# Fitting a minibinder to a nitrate- and nitrite-responsive regulator

How does a small helical protein grip a surface where polar, charged and oily side chains sit side by side? It must cover the nonpolar atoms without leaving buried polar groups short of partners. Here a 64-residue minibinder faces that problem on the nitrate- and nitrite-responsive positive regulator of Enterobacteriaceae.

The target sequence, possibly one domain of the protein: MMTNMESRPGATQWFHYARQLENTQLRQLAQSGKLVSRISHLVHMLQCERGASNIWLCSAGQLYGPEIRASRALVDEEHARLQSLLQEMRPMANSALCHRIAGAVWCLEQLPQLREAVSGRHSDAPQAMDQYSRTLRHLLSIVPQLNDNIDHPHIAGGDGRAVQLYAG

The starting binder: MDLEKMKRGREQFLSTDPSDQMLEIARRGLKRGLREYKDPEKREIAEAFLELVEKAMAERAAAA

Backbone model:
Amino acid sequence: MMTNMESRPGATQWFHYARQLENTQLRQLAQSGKLVSRISHLVHMLQCERGASNIWLCSAGQLYGPEIRASRALVDEEHARLQSLLQEMRPMANSALCHRIAGAVWCLEQLPQLREAVSGRHSDAPQAMDQYSRTLRHLLSIVPQLNDNIDHPHIAGGDGRAVQLYAG
Amino acid sequence: MDLEKMKRGREQFLSTDPSDQMLEIARRGLKRGLREYKDPEKREIAEAFLELVEKAMAERAAAA
């Protein structure tokens, strides 16, 4: 807050304010980058688990038993790392980002039940793949929302990084 | 080996609409398995799935 007499900043002060805002934006971008990286790693491992589960179910349990166990361990490792990051992050997020995160977390909480159905072959492959794909969609939906929260056209005008954060 | 189960497995796999990435992961894993599997029945199942995966990949490449 500034008083009228004390609020006549010169050019040097305005350059200082600009630098402070740039530093804040860089820190926020770094936090968002960490979140995107953890989501990308978890998505990749979950795609591997989905693929192994598909072959297991479609081979009537004859193929890919060890691959299911290995992929599940990797998913759990990346899931734990994402959870740790979410606990450390102060959400810079608006309500929309929090809703995306909540949806993804809810789907991840259903993963033990899905895994039991896959291991025991109580689910058919299309049903299990649909549930894995839903989880992947919720996770991936966080990335565009992060871009919208950080990069508006005015901020991202000379920086194309935001439009390249989508993963496949 | 049960031919009926193999036919159902192949039909289920196609019905899951696998992504290009899922197909590539499956192809690599099936090829690794064929270097390691000793059981003739497992080898036959893996060869059938590998053929299915490679056919699907070829069809998508031709459509692109």

All structures and binding effects here are inferred by computation, not observed. Each variant is made from, and compared with, the best design so far, called the baseline.

## 1. p.Phe13Tyr

Binder Phe13, in helix 1, has no assignable contacts because the starting design cannot be placed reliably on the target. What does adding a hydroxyl do?

The variant ranks far better and becomes the baseline. Tyr13 rests against target Asn54, Ile55 and Cys58. A ring with a polar tip plausibly suits this mixed patch, though no hydrogen bond from the hydroxyl appears.

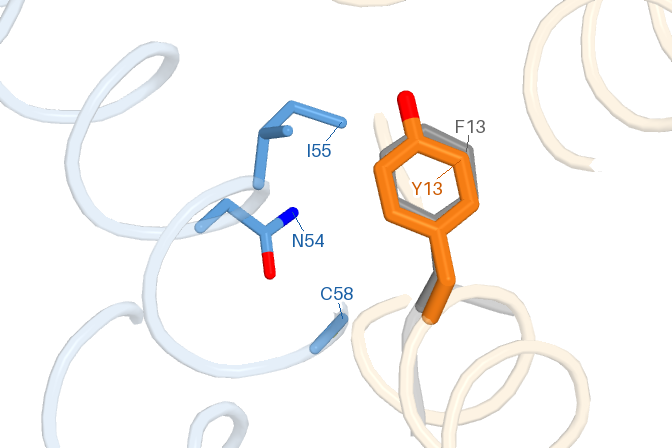
Binder p.Phe13Tyr, with the old side chain gray, the new one orange, and target Asn54, Ile55 and Cys58 blue. In every panel, a dashed line is a polar contact in that particular model; the discussion ignores those that don't recur across predictions.

## 2. p.Tyr13Lys

Can flexible, charged lysine replace the ring lying on target Asn54, Ile55 and Cys58?

The mutation is predicted to be severely damaging, so Tyr13 stays. No dependable binding mode remains, perhaps because lysine lacks the ring's broad face.

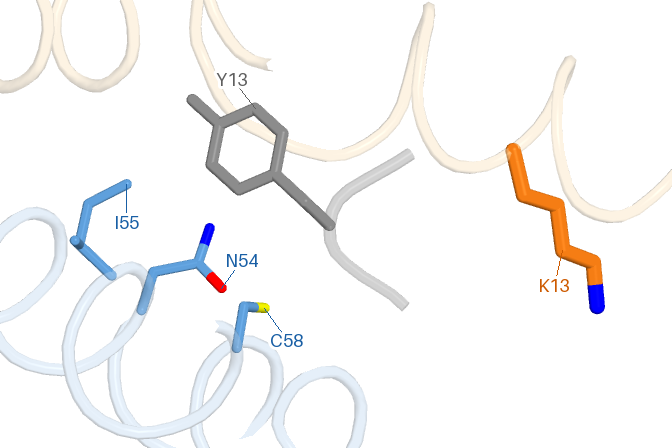
Binder p.Tyr13Lys, overlaid on the baseline pose beside target Asn54, Ile55 and Cys58.

## 3. p.Tyr13Phe, p.Met22Thr and p.Tyr37Ile

Binder Tyr13 covers that same patch, Met22 in helix 2 meets target Gln47 and Arg50, and the binder's loop residue Tyr37 touches target Leu63. What if all three change?

The variant ranks far worse and is dropped. Its placement becomes uncertain. Undoing the first mutation could explain this alone, so the other two cannot be judged.

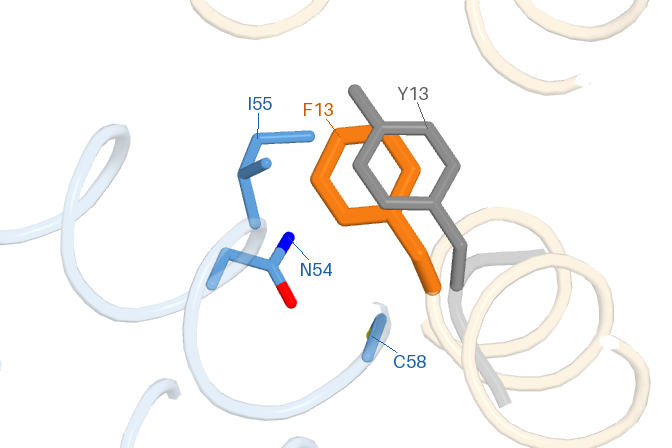
Binder p.Tyr13Phe, overlaid on the baseline pose beside target Asn54, Ile55 and Cys58.

## 4. p.Lys42His

Binder Lys42, in helix 3, lies against target Leu63. How does histidine fare there?

It is predicted to diminish binding sharply, and lysine is kept. The binder has no convincing position, possibly because a short, mostly neutral ring cannot replace a long, charged chain.

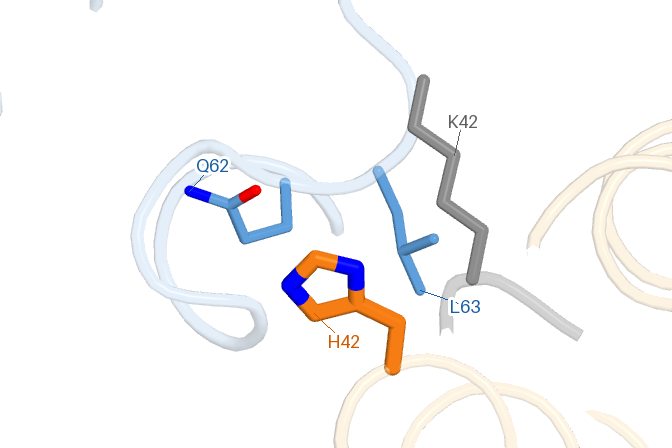
Binder p.Lys42His near target Gln62 and Leu63.

## 5. p.Ala46Ser

One turn along, binder Ala46 also touches target Leu63. Does one extra oxygen matter?

The variant ranks far worse, so alanine remains. No reliable complex emerges. A hydroxyl may be costly to bury against leucine, and serine also favors helices less than alanine does.

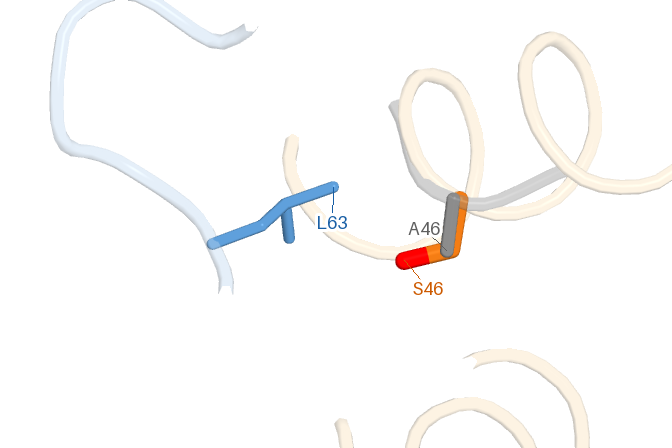
Binder p.Ala46Ser beside target Leu63.

## 6. p.Leu30Glu, p.Arg32Lys and p.Phe49Leu

In binder helix 2, the Leu30 backbone hydrogen-bonds to target Tyr64, and Arg32 forms a salt bridge with target Glu67. In helix 3, Phe49 covers target Cys58 and Ser59. What follows from replacing them together?

The combination is expected to hurt badly and is discarded. The binder no longer docks convincingly. The new negative charge, altered salt bridge or lost ring could each contribute.

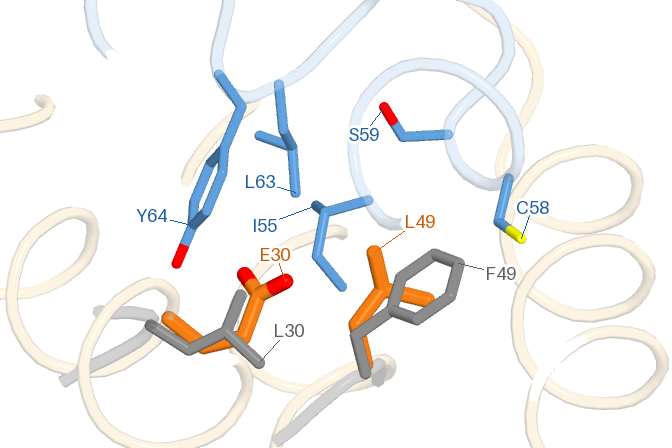
Binder p.Leu30Glu and p.Phe49Leu, overlaid on the baseline pose near target Cys58, Ser59 and Tyr64.

## 7. p.Met22Gln

Binder Met22 leans on target Gln47 and Arg50. How does a polar side chain of similar length compare?

It ranks better and joins the baseline. Gln22 only grazes target Gln47, Arg50 and Gly51. Elsewhere, binder Met6 and Phe49 gain packing, Gln12 and Tyr13 lose some, and Lys5 approaches the like-charged target Arg121. An amide may suit these polar neighbors, but the contacts do not clearly explain the gain.

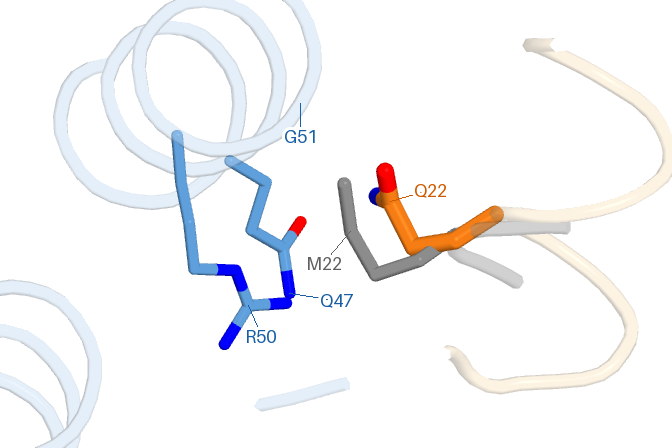
Binder p.Met22Gln near target Gln47, Arg50 and Gly51.

## 8. p.Lys42Arg

Binder Lys42 now just brushes target Gln62 and Leu63. What happens with arginine, which keeps the charge?

The variant ranks worse and is set aside. Arg42 contacts target Leu63 and hydrogen-bonds to the Gln62 backbone, which leaves the decline unexplained. An added bond need not improve a design.

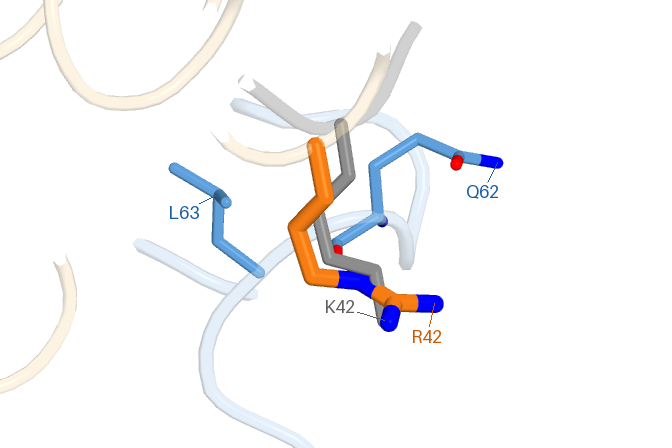
Binder p.Lys42Arg beside target Gln62 and Leu63.

## 9. p.Thr16Asn, p.Gln21Phe and p.Ile25Asn

Binder Thr16, in helix 1, hydrogen-bonds to target Asn54 and touches target Ala125, Pro126 and Met129. In binder helix 2, Gln21 has no lasting partner and Ile25 skims target Tyr64. How does this trio of mutations fare?

It is predicted to boost binding, and all three carry forward. Asn16 keeps threonine's contacts and adds a backbone hydrogen bond to target Arg50. Phe21 settles on target His44, Gln47 and Cys48, while Asn25 makes only glancing contact. Among other shifts, binder Tyr13 gains a backbone hydrogen bond to target Asn54. Both aromatic packing and hydrogen bonding may contribute, but no single mutation can be credited.

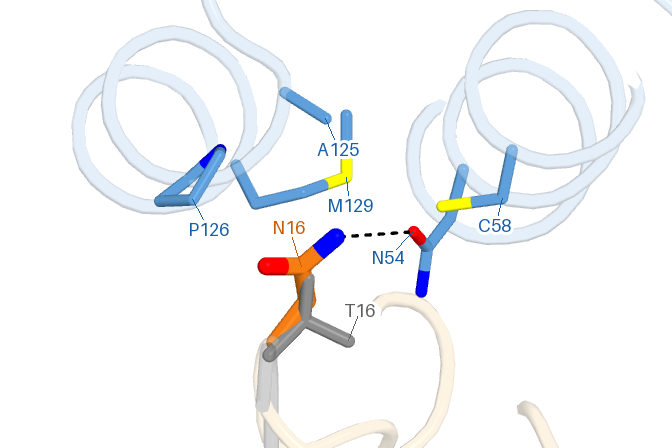
Binder p.Thr16Asn among target Asn54, Cys58, Ala125, Pro126 and Met129.

## 10. p.Gly9Tyr, p.Gly29Val and p.Ile45Trp

Binder Gly9 (helix 1) and Gly29 (helix 2) scarcely reach target Cys58 and Tyr64, respectively, while binder Ile45 (helix 3) rests on target Gln62 and Leu63. What does more bulk do?

The variant ranks far worse and is not kept. Each new side chain touches more of the target, but binder Met6 and Asn16 lose some packing, and Gln22 loses a hydrogen bond to target Gln47. The bulk may push the binder out of its fit.

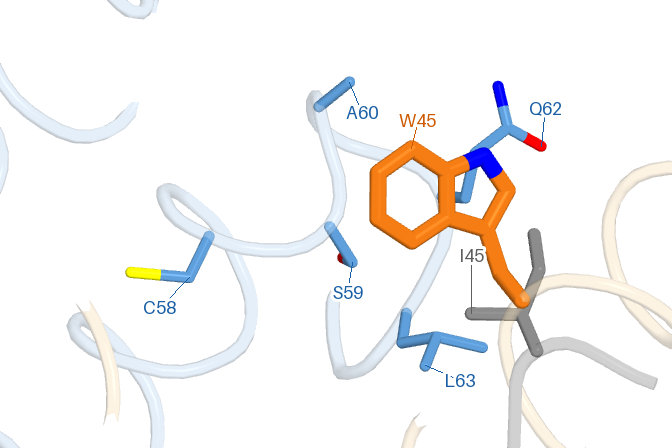
Binder p.Ile45Trp near target Ser59, Ala60, Gln62 and Leu63.

## 11. p.Glu47Arg

Binder Glu47, in helix 3, makes no persistent target contact. Does reversing its charge matter?

The mutation is predicted to be tolerated, with no clear gain, so the baseline stands. Arg47 also stays off the target, which probably explains the indifference.

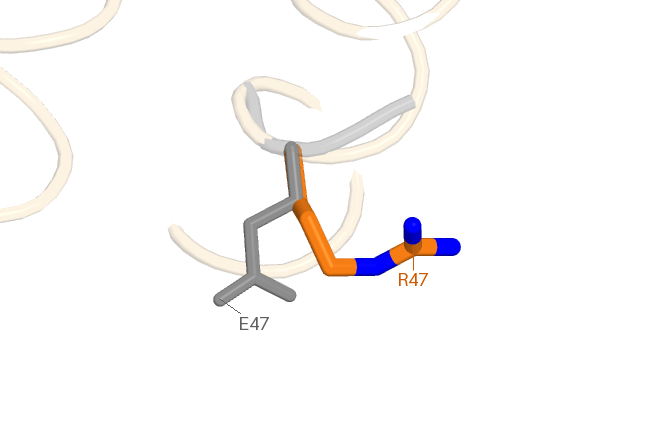
Binder p.Glu47Arg, with no target residue close enough to draw.

## 12. p.Gln12Val

Binder Gln12, in helix 1, touches target Cys58 and Pro126. How does nonpolar valine suit these partners?

It is expected to hurt, and glutamine stays. Valine keeps both contacts, but binder Asn16 loses its backbone bond to target Arg50 and its contact with Pro126, and binder Gln22 no longer packs against that arginine. The short, branched side chain may shift how the helix sits.

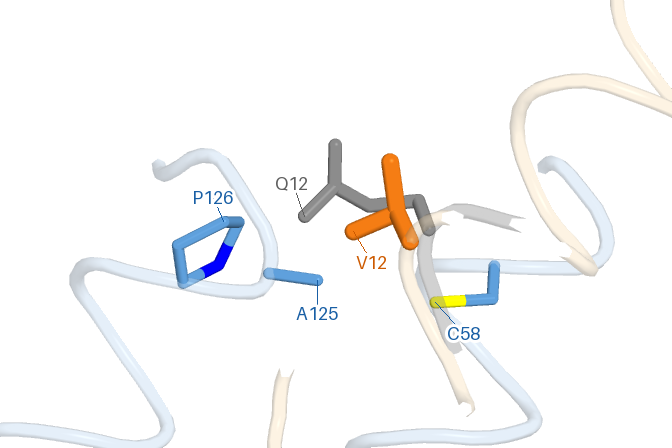
Binder p.Gln12Val near target Cys58, Ala125 and Pro126.

## 13. p.Gly9Trp, p.Tyr13Trp and p.Tyr37Val

Binder Gly9 grazes target Cys58, binder Tyr13 covers target Asn54, Ile55 and Cys58, and binder Tyr37 meets target Leu63. What do two tryptophans and a valine bring?

Together they are predicted to be highly damaging, and none is retained. No trustworthy arrangement is found. Crowding near target Cys58 and reduced cover of Leu63 are both plausible causes.

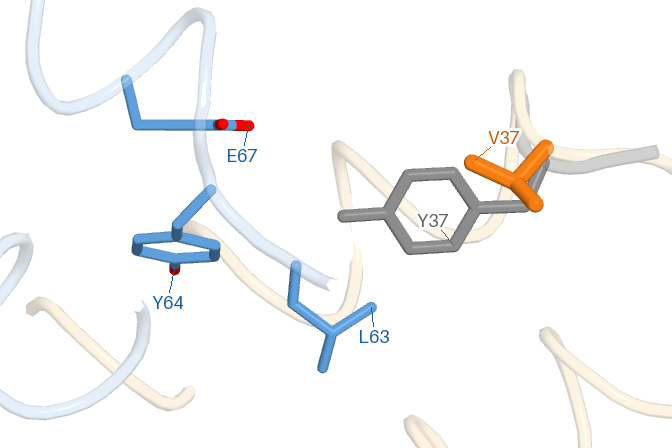
Binder p.Tyr37Val, overlaid on the baseline pose near target Leu63, Tyr64 and Glu67.

## 14. p.Lys42Ile

Binder Lys42 lies against the oily target Leu63. Can hydrophobic isoleucine do the job?

The variant ranks far worse, leaving lysine in place. The binder cannot be positioned with confidence. Since histidine fares similarly and arginine suffers less, length and positive charge may both matter here.

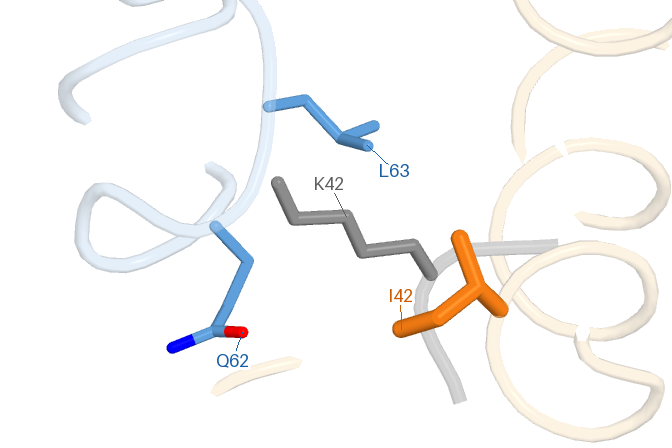
Binder p.Lys42Ile, overlaid on the baseline pose beside target Gln62 and Leu63.

## 15. p.Phe21Pro

Binder Phe21 covers target His44, Gln47 and Cys48. What does proline do in its place?

It is predicted to diminish binding greatly, so phenylalanine stays. Pro21 has no stable target contact, and binder Tyr13 and Gln22 each lose a hydrogen bond. Losing the aromatic surface probably matters, and proline may also distort helix 2.

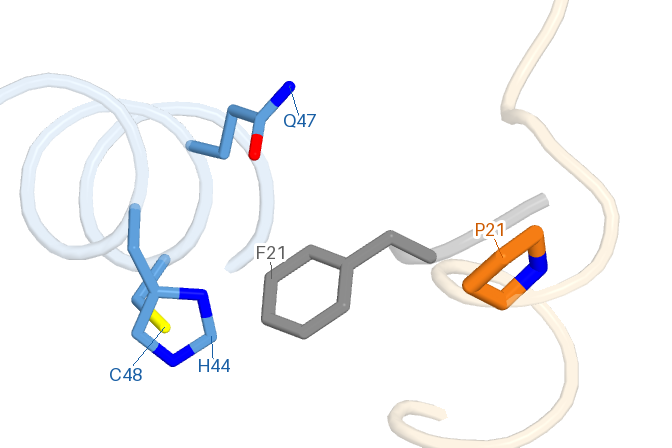
Binder p.Phe21Pro near target His44, Gln47 and Cys48.

## 16. p.Leu52Val

Binder Leu52, in helix 3, has no regular partner on the target. What does shortening it do?

The variant ranks about the same, and the baseline is unchanged. Val52 likewise sits outside the interface, and the loss of contact between binder Asn16 and target Pro126 apparently costs little.

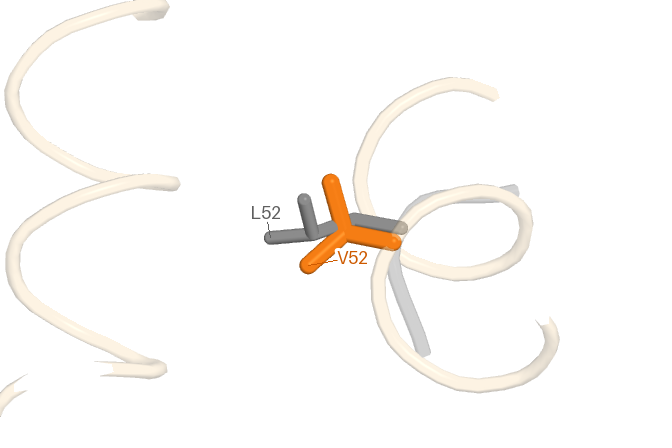
Binder p.Leu52Val, with no target residue near enough to show.

## What this target wants

The best design is variant 9, which carries p.Phe13Tyr, p.Thr16Asn, p.Gln21Phe, p.Met22Gln and p.Ile25Asn. It ranks far better than the start, and its interface is predicted with confidence.

Its sequence: MDLEKMKRGREQYLSNDPSDFQLENARRGLKRGLREYKDPEKREIAEAFLELVEKAMAERAAAA

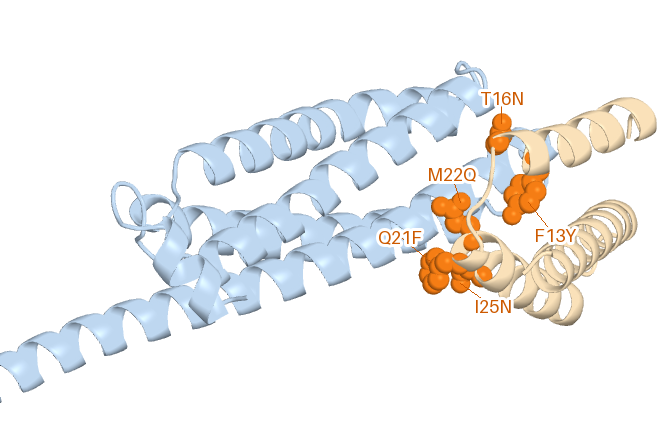
The whole final complex, with the target pale blue, the binder pale orange and the side chains that differ from the start as orange spheres.

The predictions favor two aromatic anchors on the binder: tyrosine at 13, over target Asn54, Ile55 and Cys58, and phenylalanine at 21, against target His44, Gln47 and Cys48. Amides suit the positions nearby. In the final model, binder Gln22 hydrogen-bonds to target Gln47 and Arg50, and binder Asn16, never tested alone, bonds to target Asn54 and Arg50. Glutamine is also preferred to valine at binder position 12.

Around target Leu63, the favored design clusters binder Tyr37, Lys42, Ile45 and Ala46, with direct support for long, charged lysine and small, nonpolar alanine. Binder Phe49 covers the neighboring target Cys58 and Ser59.

The predictions disfavor lysine or phenylalanine at binder position 13, proline at 21, serine at 46, and combinations that add bulk across the interface. Positions 47 and 52, which lack steady target contact, tolerate the mutations tried.